# Reading edits at the interface of a minibinder and a CopG family protein

The surface this binder covers is a patch of strands and loops, where hydrophobic side chains lie among charged and polar ones. It belongs to the target, a ribbon-helix-helix protein of the CopG family from Bacillota. None of these binders has been made or assayed, so structures and outcomes alike are computed predictions.

Target sequence: MATTNITVRLEDFLLDQVDDYCKKNEITRSDLIRNSLLEKLKEPDILQVSEADIKSKIEKSYKLLDINFETQKFIVAKGVRSISFSYELQDNNKQLVIRDSIGRIVQIISML

Starting binder, 80 residues: SKELIRREVLMILYSYQKSENHKKISQDEKDELDYIVEQVKKIESERILLKIYDYLFFEADDDIPFSEMLSELLKLVAQS

Backbone model:
């Protein structure tokens, strides 16, 4: 694997902290910098969720009559009536948040 | 907000008023529904409005007789 050397200027107090950390943890400056950059540049862990996945999860909890993926609203059966809810994916798509028509969270469904 | 809750409740109640002929409810039931609507317009307590909302949206089922639903709504508006 090809590697390239780079040089950075650090304030003396920061370099002292780096060297103290490296000594305590028995790693090199290069190891600390490389690992920190890899962690910072790591892609977020976003769950891949399809519209079918959302519908499936909602159907487990609700008698789903219709869902609109553009407005993120769905309609459920309640006897002969229908009730509207909204949904939103949160926490890197790991949670499906369900709200009633006045905006209260009424359920949080794990997508995992 | 209190006013959003009131609007959602009134929308449901108004839908019952418009469909009453199709369900063949009695004049007494129509009068009770009208009274309940007028009380909901006046309720100042967000807590009571929310109880009515929760009953209508989550607890009431169309398997419940309409007179029984009205009786529960009367109890709720009376708490205001």
């Amino acid at each position: 694997m090809a590697t390239t050397n780079i040089t950075v200027r650090l304030e003396d107090f920061l370099l002292d902290q780096v060297d103290d950390y490296c000594k305590k943890n028995e790693i090199t400056r290069s190891d600390l910098i490389r690992n920190s950059l890899l962690e910072k540049l790591k892609e977020p862990d976003i769950l891949q969720v399809s519209e079918a996945d959302i519908k499936s999860k909602i159907e487990k909890s609700y008698k789903l009559l219709d869902i609109n993926f553009e407005t993120q609203k769905f309609i459920v059966a309640k006897g002969v009536r229908s009730i509207s809810f909204s949904y939103e994916l949160q926490d890197n798509n790991k949670q499906l948040v369900i709200r009633d028509s006045i905006g209260r969270i009424v359920q949080i469904i794990s997508m995992l | 907000s209190k006013e959003l809750i009131r609007r959602e409740v009134l929308m449901i109640l108004y839908s019952y008023q418009k469909s009453e002929n199709h369900k063949k409810i009695s004049q007494d039931e129509k009068d009770e529904l009208d009274y309940i609507v007028e009380q909901v317009k006046k309720i100042e307590s967000e807590r009571i409005l929310l109880k009515i909302y929760d009953y209508l949206f989550f607890e009431a089922d169309d398997d419940i007789p309409f007179s029984e639903m009205l009786s529960e709504l009367l109890k709720l508006v009376a708490q205001s």

At the start, Leu4, Ile5 and Glu8 of binder helix 1 gather around target Ile102, while binder Ile12 rests on target Arg81. Binder helix 4 runs across target Lys78, Arg81, Ile83 and Phe85 and meets the loop from Asp100 to Arg104. Each mutant is made from the best design so far, called the baseline, and compared with it.

## E8Q

What happens when Glu8, in binder helix 1, becomes glutamine?

Prediction: The effect is neutral, and the baseline stays. Both side chains hydrogen-bond to target Ser101 and lie against Ser101 and Ile102. Glutamine has the same reach without the negative charge, which suggests that the charge matters little here.

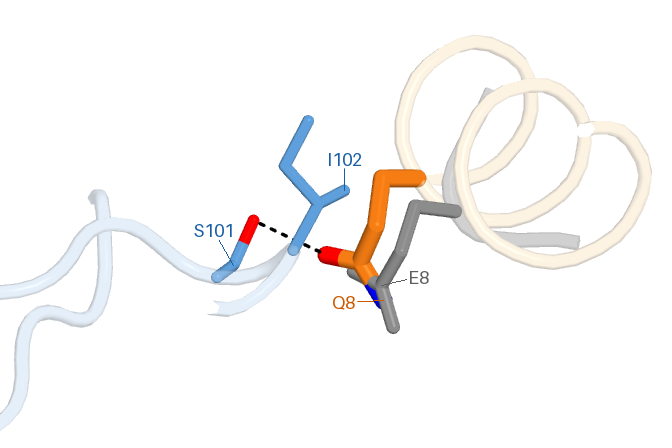
E8Q is shown beside target Ser101 and Ile102, with the old side chain gray, the new one orange and target residues blue. Only one of the repeated predictions is pictured each time, with dashes for its possible hydrogen bonds; the text follows the consensus of the predictions, so the two can differ.

## F57V

How does the binder fare with valine replacing Phe57 in helix 4?

Prediction: The mutant outperforms the baseline in silico, and F57V is carried forward. Phenylalanine rests on target Ile83, whereas valine only grazes Lys78, Ile83 and Phe85. Lighter contact does not itself explain a gain, though a compact side chain may let the helix settle more comfortably.

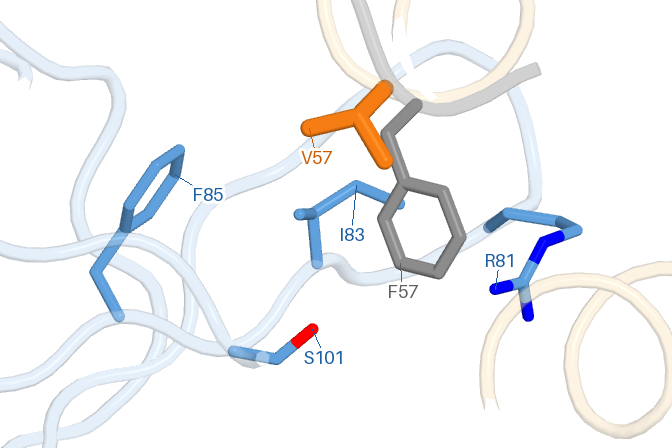
F57V is shown with target Arg81, Ile83, Phe85 and Ser101.

## E8H

What does histidine do in place of binder Glu8?

Prediction: It brings a predicted loss, so Glu8 stays. Histidine keeps the hydrogen bond to target Ser101 and the packing against Ser101 and Ile102, so the contacts leave the result unexplained. Its rigid ring may suit this loop less well than flexible glutamate or glutamine.

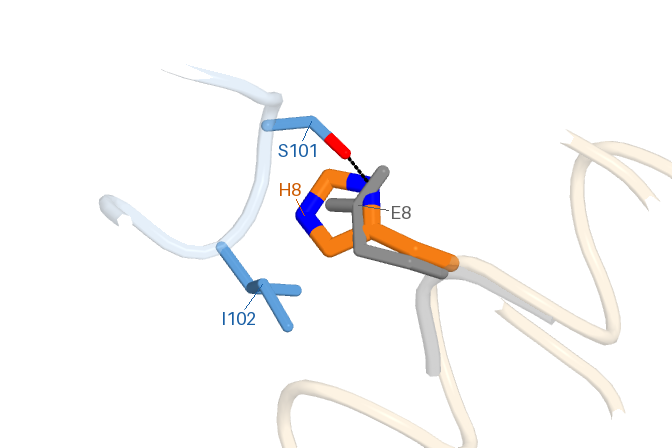
E8H is shown beside target Ser101 and Ile102.

## S15D

How does aspartate compare with Ser15 in binder helix 1?

Prediction: The two perform about equally in silico, and serine is retained. Ser15 only brushes target Arg81, and aspartate makes no lasting contact with the target. Placing an acid near an arginine does not guarantee a salt bridge.

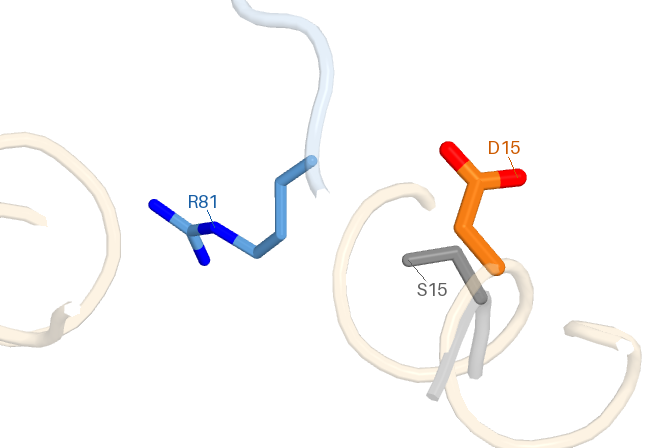
S15D is shown near target Arg81.

## F58D

What follows when Phe58, in binder helix 4, becomes aspartate?

Prediction: The predicted effect is strongly negative, and the edit is dropped. Phenylalanine lies against target Phe85 and Val106, but with aspartate the binder cannot be placed reliably on the target. A short, charged group is probably a poor substitute for a ring covering hydrophobic side chains.

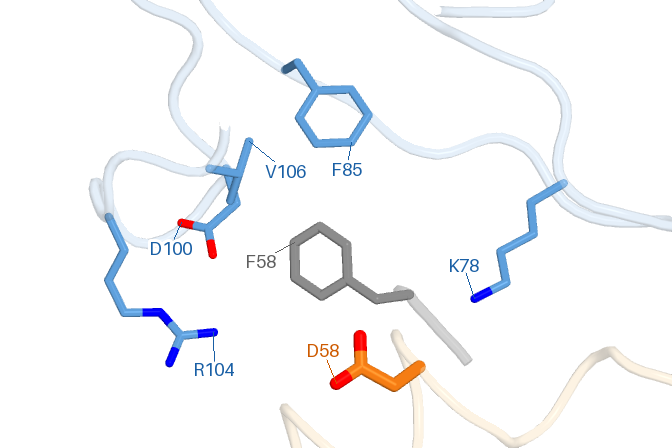
F58D is shown among target Lys78, Phe85, Asp100, Arg104 and Val106.

## A60V

What is the effect of valine at binder Ala60, in the loop after helix 4?

Prediction: There is no clear gain or loss, so alanine remains. Its backbone hydrogen-bonds to target Lys78, while valine makes only glancing contact with Lys78 and Arg81. That bond appears dispensable in this baseline.

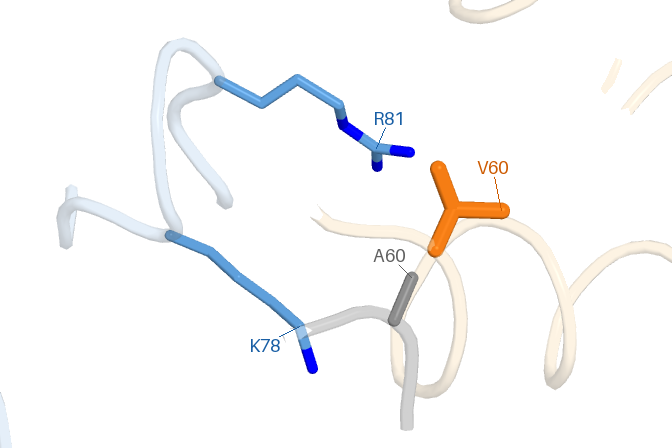
A60V is shown with target Lys78 and Arg81.

## Y53K

How does lysine perform in place of Tyr53 in binder helix 4?

Prediction: This mutant underperforms by a wide margin in silico and is set aside. Tyrosine packs against target Asp100 and Ile102 and hydrogen-bonds to both the backbone and side chain of Ser101. With lysine, no dependable bound arrangement emerges. A positive charge near Asp100 apparently cannot replace the ring and its hydroxyl.

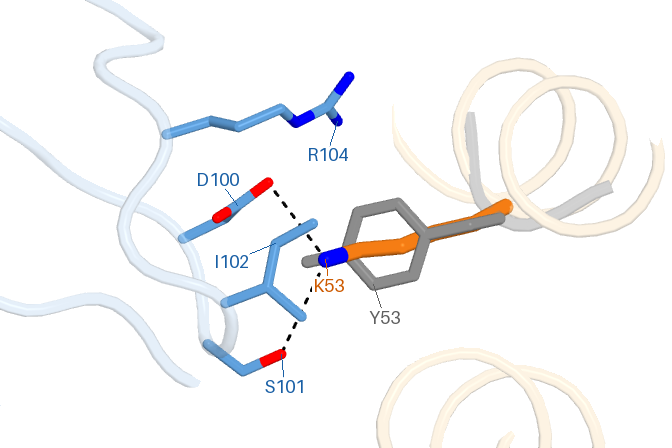
Y53K is shown with target Asp100, Ser101, Ile102 and Arg104.

## Y53N

What if binder Tyr53 becomes asparagine?

Prediction: A large predicted loss results, and tyrosine stays. The binder's position on the target becomes uncertain. Asparagine can form hydrogen bonds, but it is probably too short to reach target Ser101 as tyrosine does while also covering Ile102.

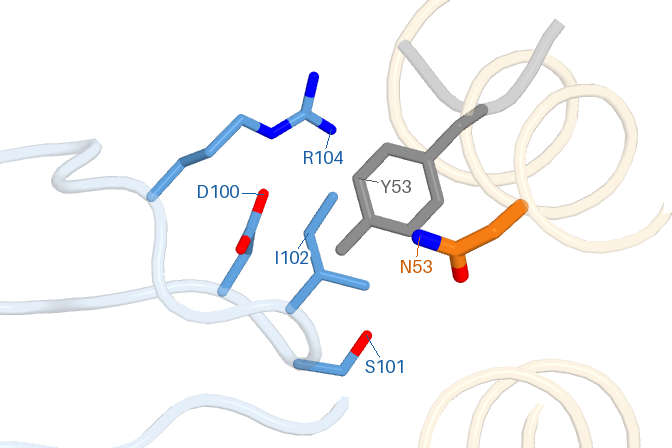
Y53N is shown beside target Asp100, Ser101, Ile102 and Arg104.

## Y53R

How does arginine fare at binder position 53?

Prediction: The predicted effect is sharply negative, leaving the baseline unchanged. Tyrosine's contacts with the target loop give way to a poorly defined complex. Arginine offers length and a flat end group, but its flexibility and charge, close to target Arg104, may make it a poor mimic of the aromatic ring.

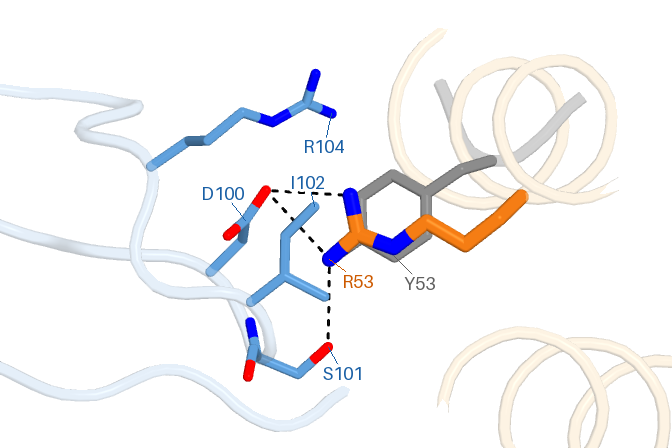
Y53R is shown among target Asp100, Ser101, Ile102 and Arg104.

## F58Y

What comes of changing binder Phe58 to tyrosine?

Prediction: The predicted gain is large, and F58Y joins the baseline. Phenylalanine packs against target Phe85 and Val106; tyrosine keeps Val106, lies against Asp100 and hydrogen-bonds to it. Nearby, the backbone of binder Asp61 gains a hydrogen bond to target Arg81, and binder Asp62 trades contact with target Gly79 for a salt bridge to Lys78. The likely advantage is that tyrosine preserves the ring that aspartate lacks while adding a hydroxyl for a polar partner.

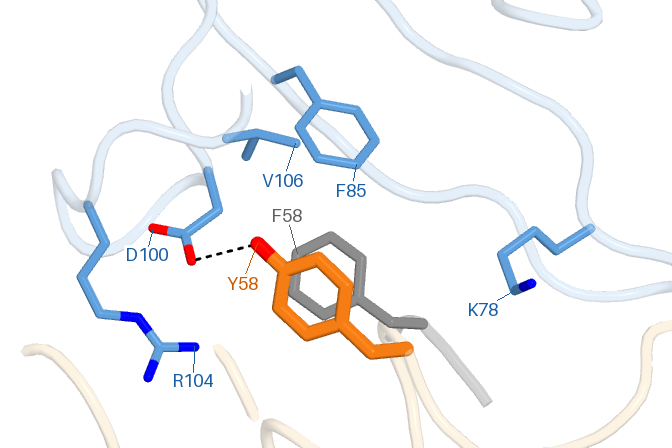
F58Y is shown with target Lys78, Phe85, Asp100, Arg104 and Val106.

## V57M

How does methionine compare with binder Val57?

Prediction: It underperforms in silico, so valine is kept. In this baseline valine touches target Ile83 and Phe85, while methionine retains only Ile83. Binder Ala60 and Asp61 lose their backbone bonds to target Arg81, and binder Ile12 leaves target Ile83, although binder Asp62 regains target Gly79. The longer side chain may push its neighbours out of position.

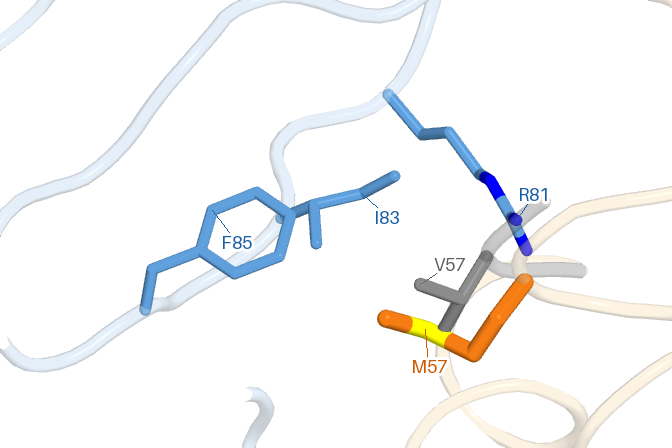
V57M is shown beside target Arg81, Ile83 and Phe85.

## D61I

What happens when isoleucine replaces Asp61 in the binder loop?

Prediction: The predicted loss is large, and the edit is not kept. The backbone bond from Asp61 to target Arg81 disappears, and isoleucine merely skims Lys78. Binder Ile12, Tyr16 and Tyr58 also lose their respective contacts with target Ile83, Val80 and Val106. Such scattered changes suggest that a bulky residue here shifts how the whole binder sits.

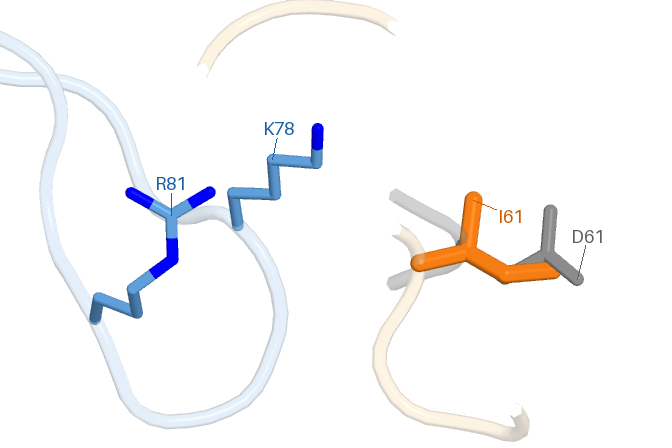
D61I is shown with target Lys78 and Arg81.

## D61P

What happens when proline replaces binder Asp61?

Prediction: The mutant far outperforms the baseline in silico and takes its place. Proline preserves the backbone hydrogen bond to target Arg81, while binder Tyr16 loses contact with that arginine and binder Asp62 loses its salt bridge to target Lys78. These contacts do not account for the gain. One possibility is that proline's restricted backbone holds the loop in a shape suited to Arg81.

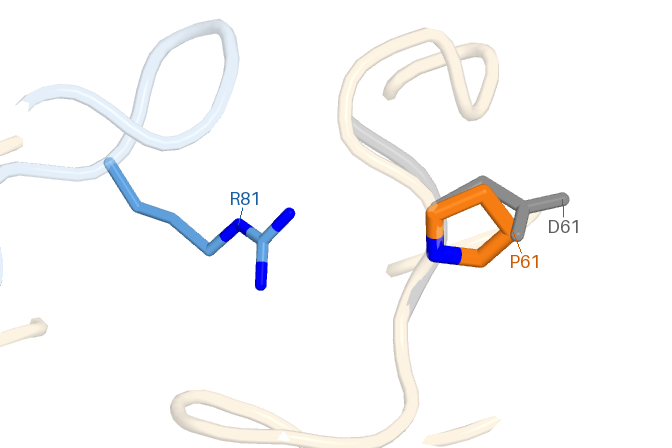
D61P is shown next to target Arg81.

## P61W

How does the binder respond when Pro61 becomes tryptophan?

Prediction: The predicted effect is strongly negative, and proline stays. Tryptophan leans on target Lys78 but gives up the backbone bond to Arg81. Binder Tyr16 gains a hydrogen bond to target Arg81 while leaving Val80, and binder Ile12 and Val57 both part from target Ile83. As with isoleucine, bulk seems to disturb the loop's fit.

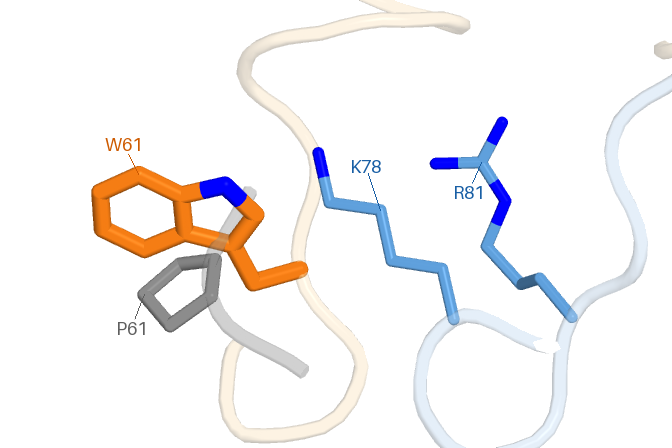
P61W is shown beside target Lys78 and Arg81.

## Y16I

What does isoleucine do in place of Tyr16 in binder helix 1?

Prediction: The mutant is about level with the baseline, which keeps Tyr16. Both residues touch target Val80, and isoleucine also reaches Arg81. Binder Ile12 gains contact with target Arg81, and binder Ser15 settles against target Ser82, hydrogen-bonding to its backbone. Added contacts need not add up to a predicted gain.

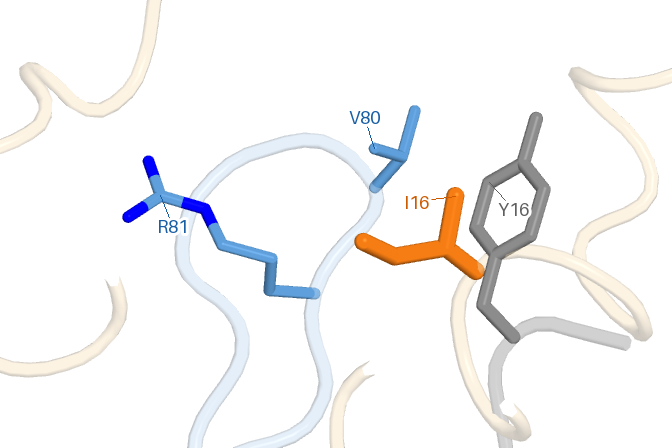
Y16I is shown with target Val80 and Arg81.

## V57I

How does isoleucine compare with binder Val57?

Prediction: It underperforms heavily in silico, and valine remains. Both pack against target Ile83 and Phe85, and binder Asp62 even regains its salt bridge to target Lys78, so the contacts offer no explanation. Together with phenylalanine and methionine, the result suggests limited room, although size alone does not predict how large the loss is.

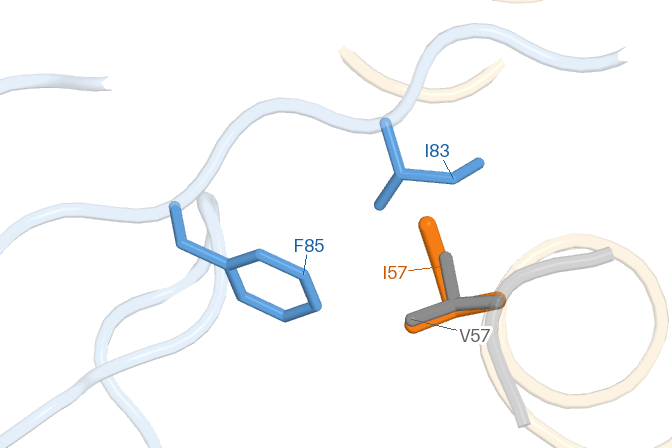
V57I is shown against target Ile83 and Phe85.

## A60L

What is the effect of leucine at Ala60 in the binder loop?

Prediction: A large predicted loss leaves alanine in place. In this baseline its backbone hydrogen-bonds to target Arg81, and leucine replaces that bond with packing. Binder Ile12 loses target Ile83, and binder Tyr16 and Asn21 lose target Val80. Binder Asp62 gains a salt bridge to target Lys78 and contact with Gly79, apparently without compensating. Valine is tolerated in an earlier baseline, so either leucine's greater size or the changed surroundings may be responsible.

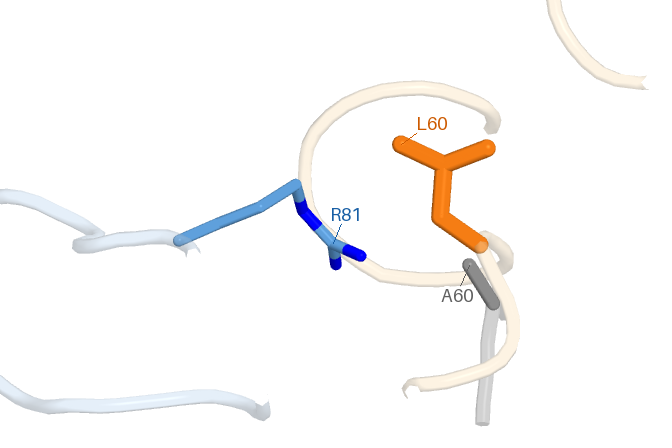
A60L is shown next to target Arg81.

## Y53Q

What follows when binder Tyr53 becomes glutamine?

Prediction: The predicted effect is very negative, and tyrosine is retained. Glutamine still hydrogen-bonds to target Ser101, but loses the bond to its backbone and the packing against Asp100 and Ile102. A polar tip alone seems unable to do the work of a ring and hydroxyl together.

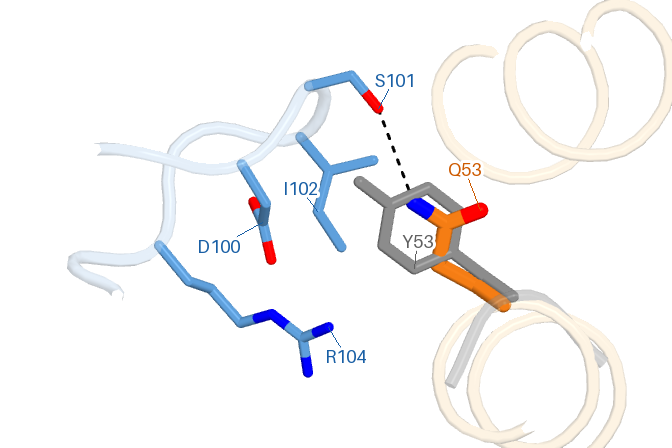
Y53Q is shown with target Asp100, Ser101, Ile102 and Arg104.

## F57V, F58Y and D61P together

The best design overall carries F57V, F58Y and D61P. It far outperforms the starting binder in silico, and its interface is predicted with confidence.

Final binder: SKELIRREVLMILYSYQKSENHKKISQDEKDELDYIVEQVKKIESERILLKIYDYLVYEAPDDIPFSEMLSELLKLVAQS

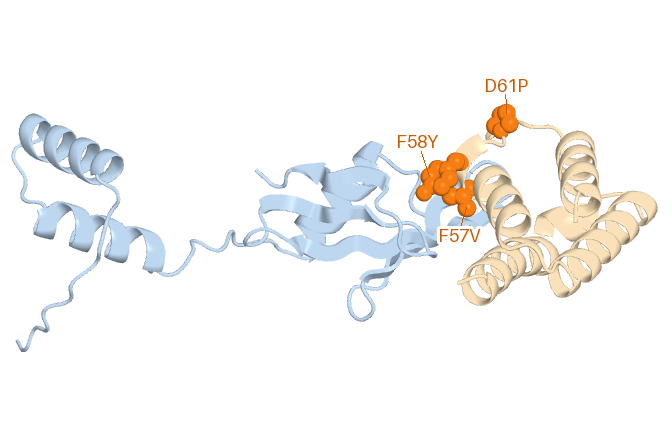
The whole final complex is shown with the target pale blue, the binder pale orange and the side chains that differ from the start as orange spheres.

## What this target wants from a binder

The predictions favor an interface centred on binder helix 4. Tyr53 fits the target loop from Asp100 to Ile102, and Tyr58 pairs packing against target Val106 with a hydrogen bond to Asp100. Both sites appear to want an aromatic ring with a hydroxyl. Between them, compact Val57 suits target Ile83 and Phe85. Binder Asp54 adds a salt bridge to target Arg104, though no mutant tests it.

Target Arg81 is held by the backbone of binder Leu56, Ala60 and Pro61, and the predictions favor a small residue at 60 and proline at 61. In binder helix 1, Leu4, Ile5 and Ile12 supply hydrophobic contact, position 8 accepts glutamate or glutamine, and position 16 accepts tyrosine or isoleucine.

The predictions disfavor charged or amide replacements for binder Tyr53, aspartate at 58, histidine at 8, side chains larger than valine at 57, leucine at 60, and isoleucine or tryptophan at 61. They favor keeping the two tyrosines in helix 4 and leaving the loop after it compact enough for its backbone to meet target Arg81.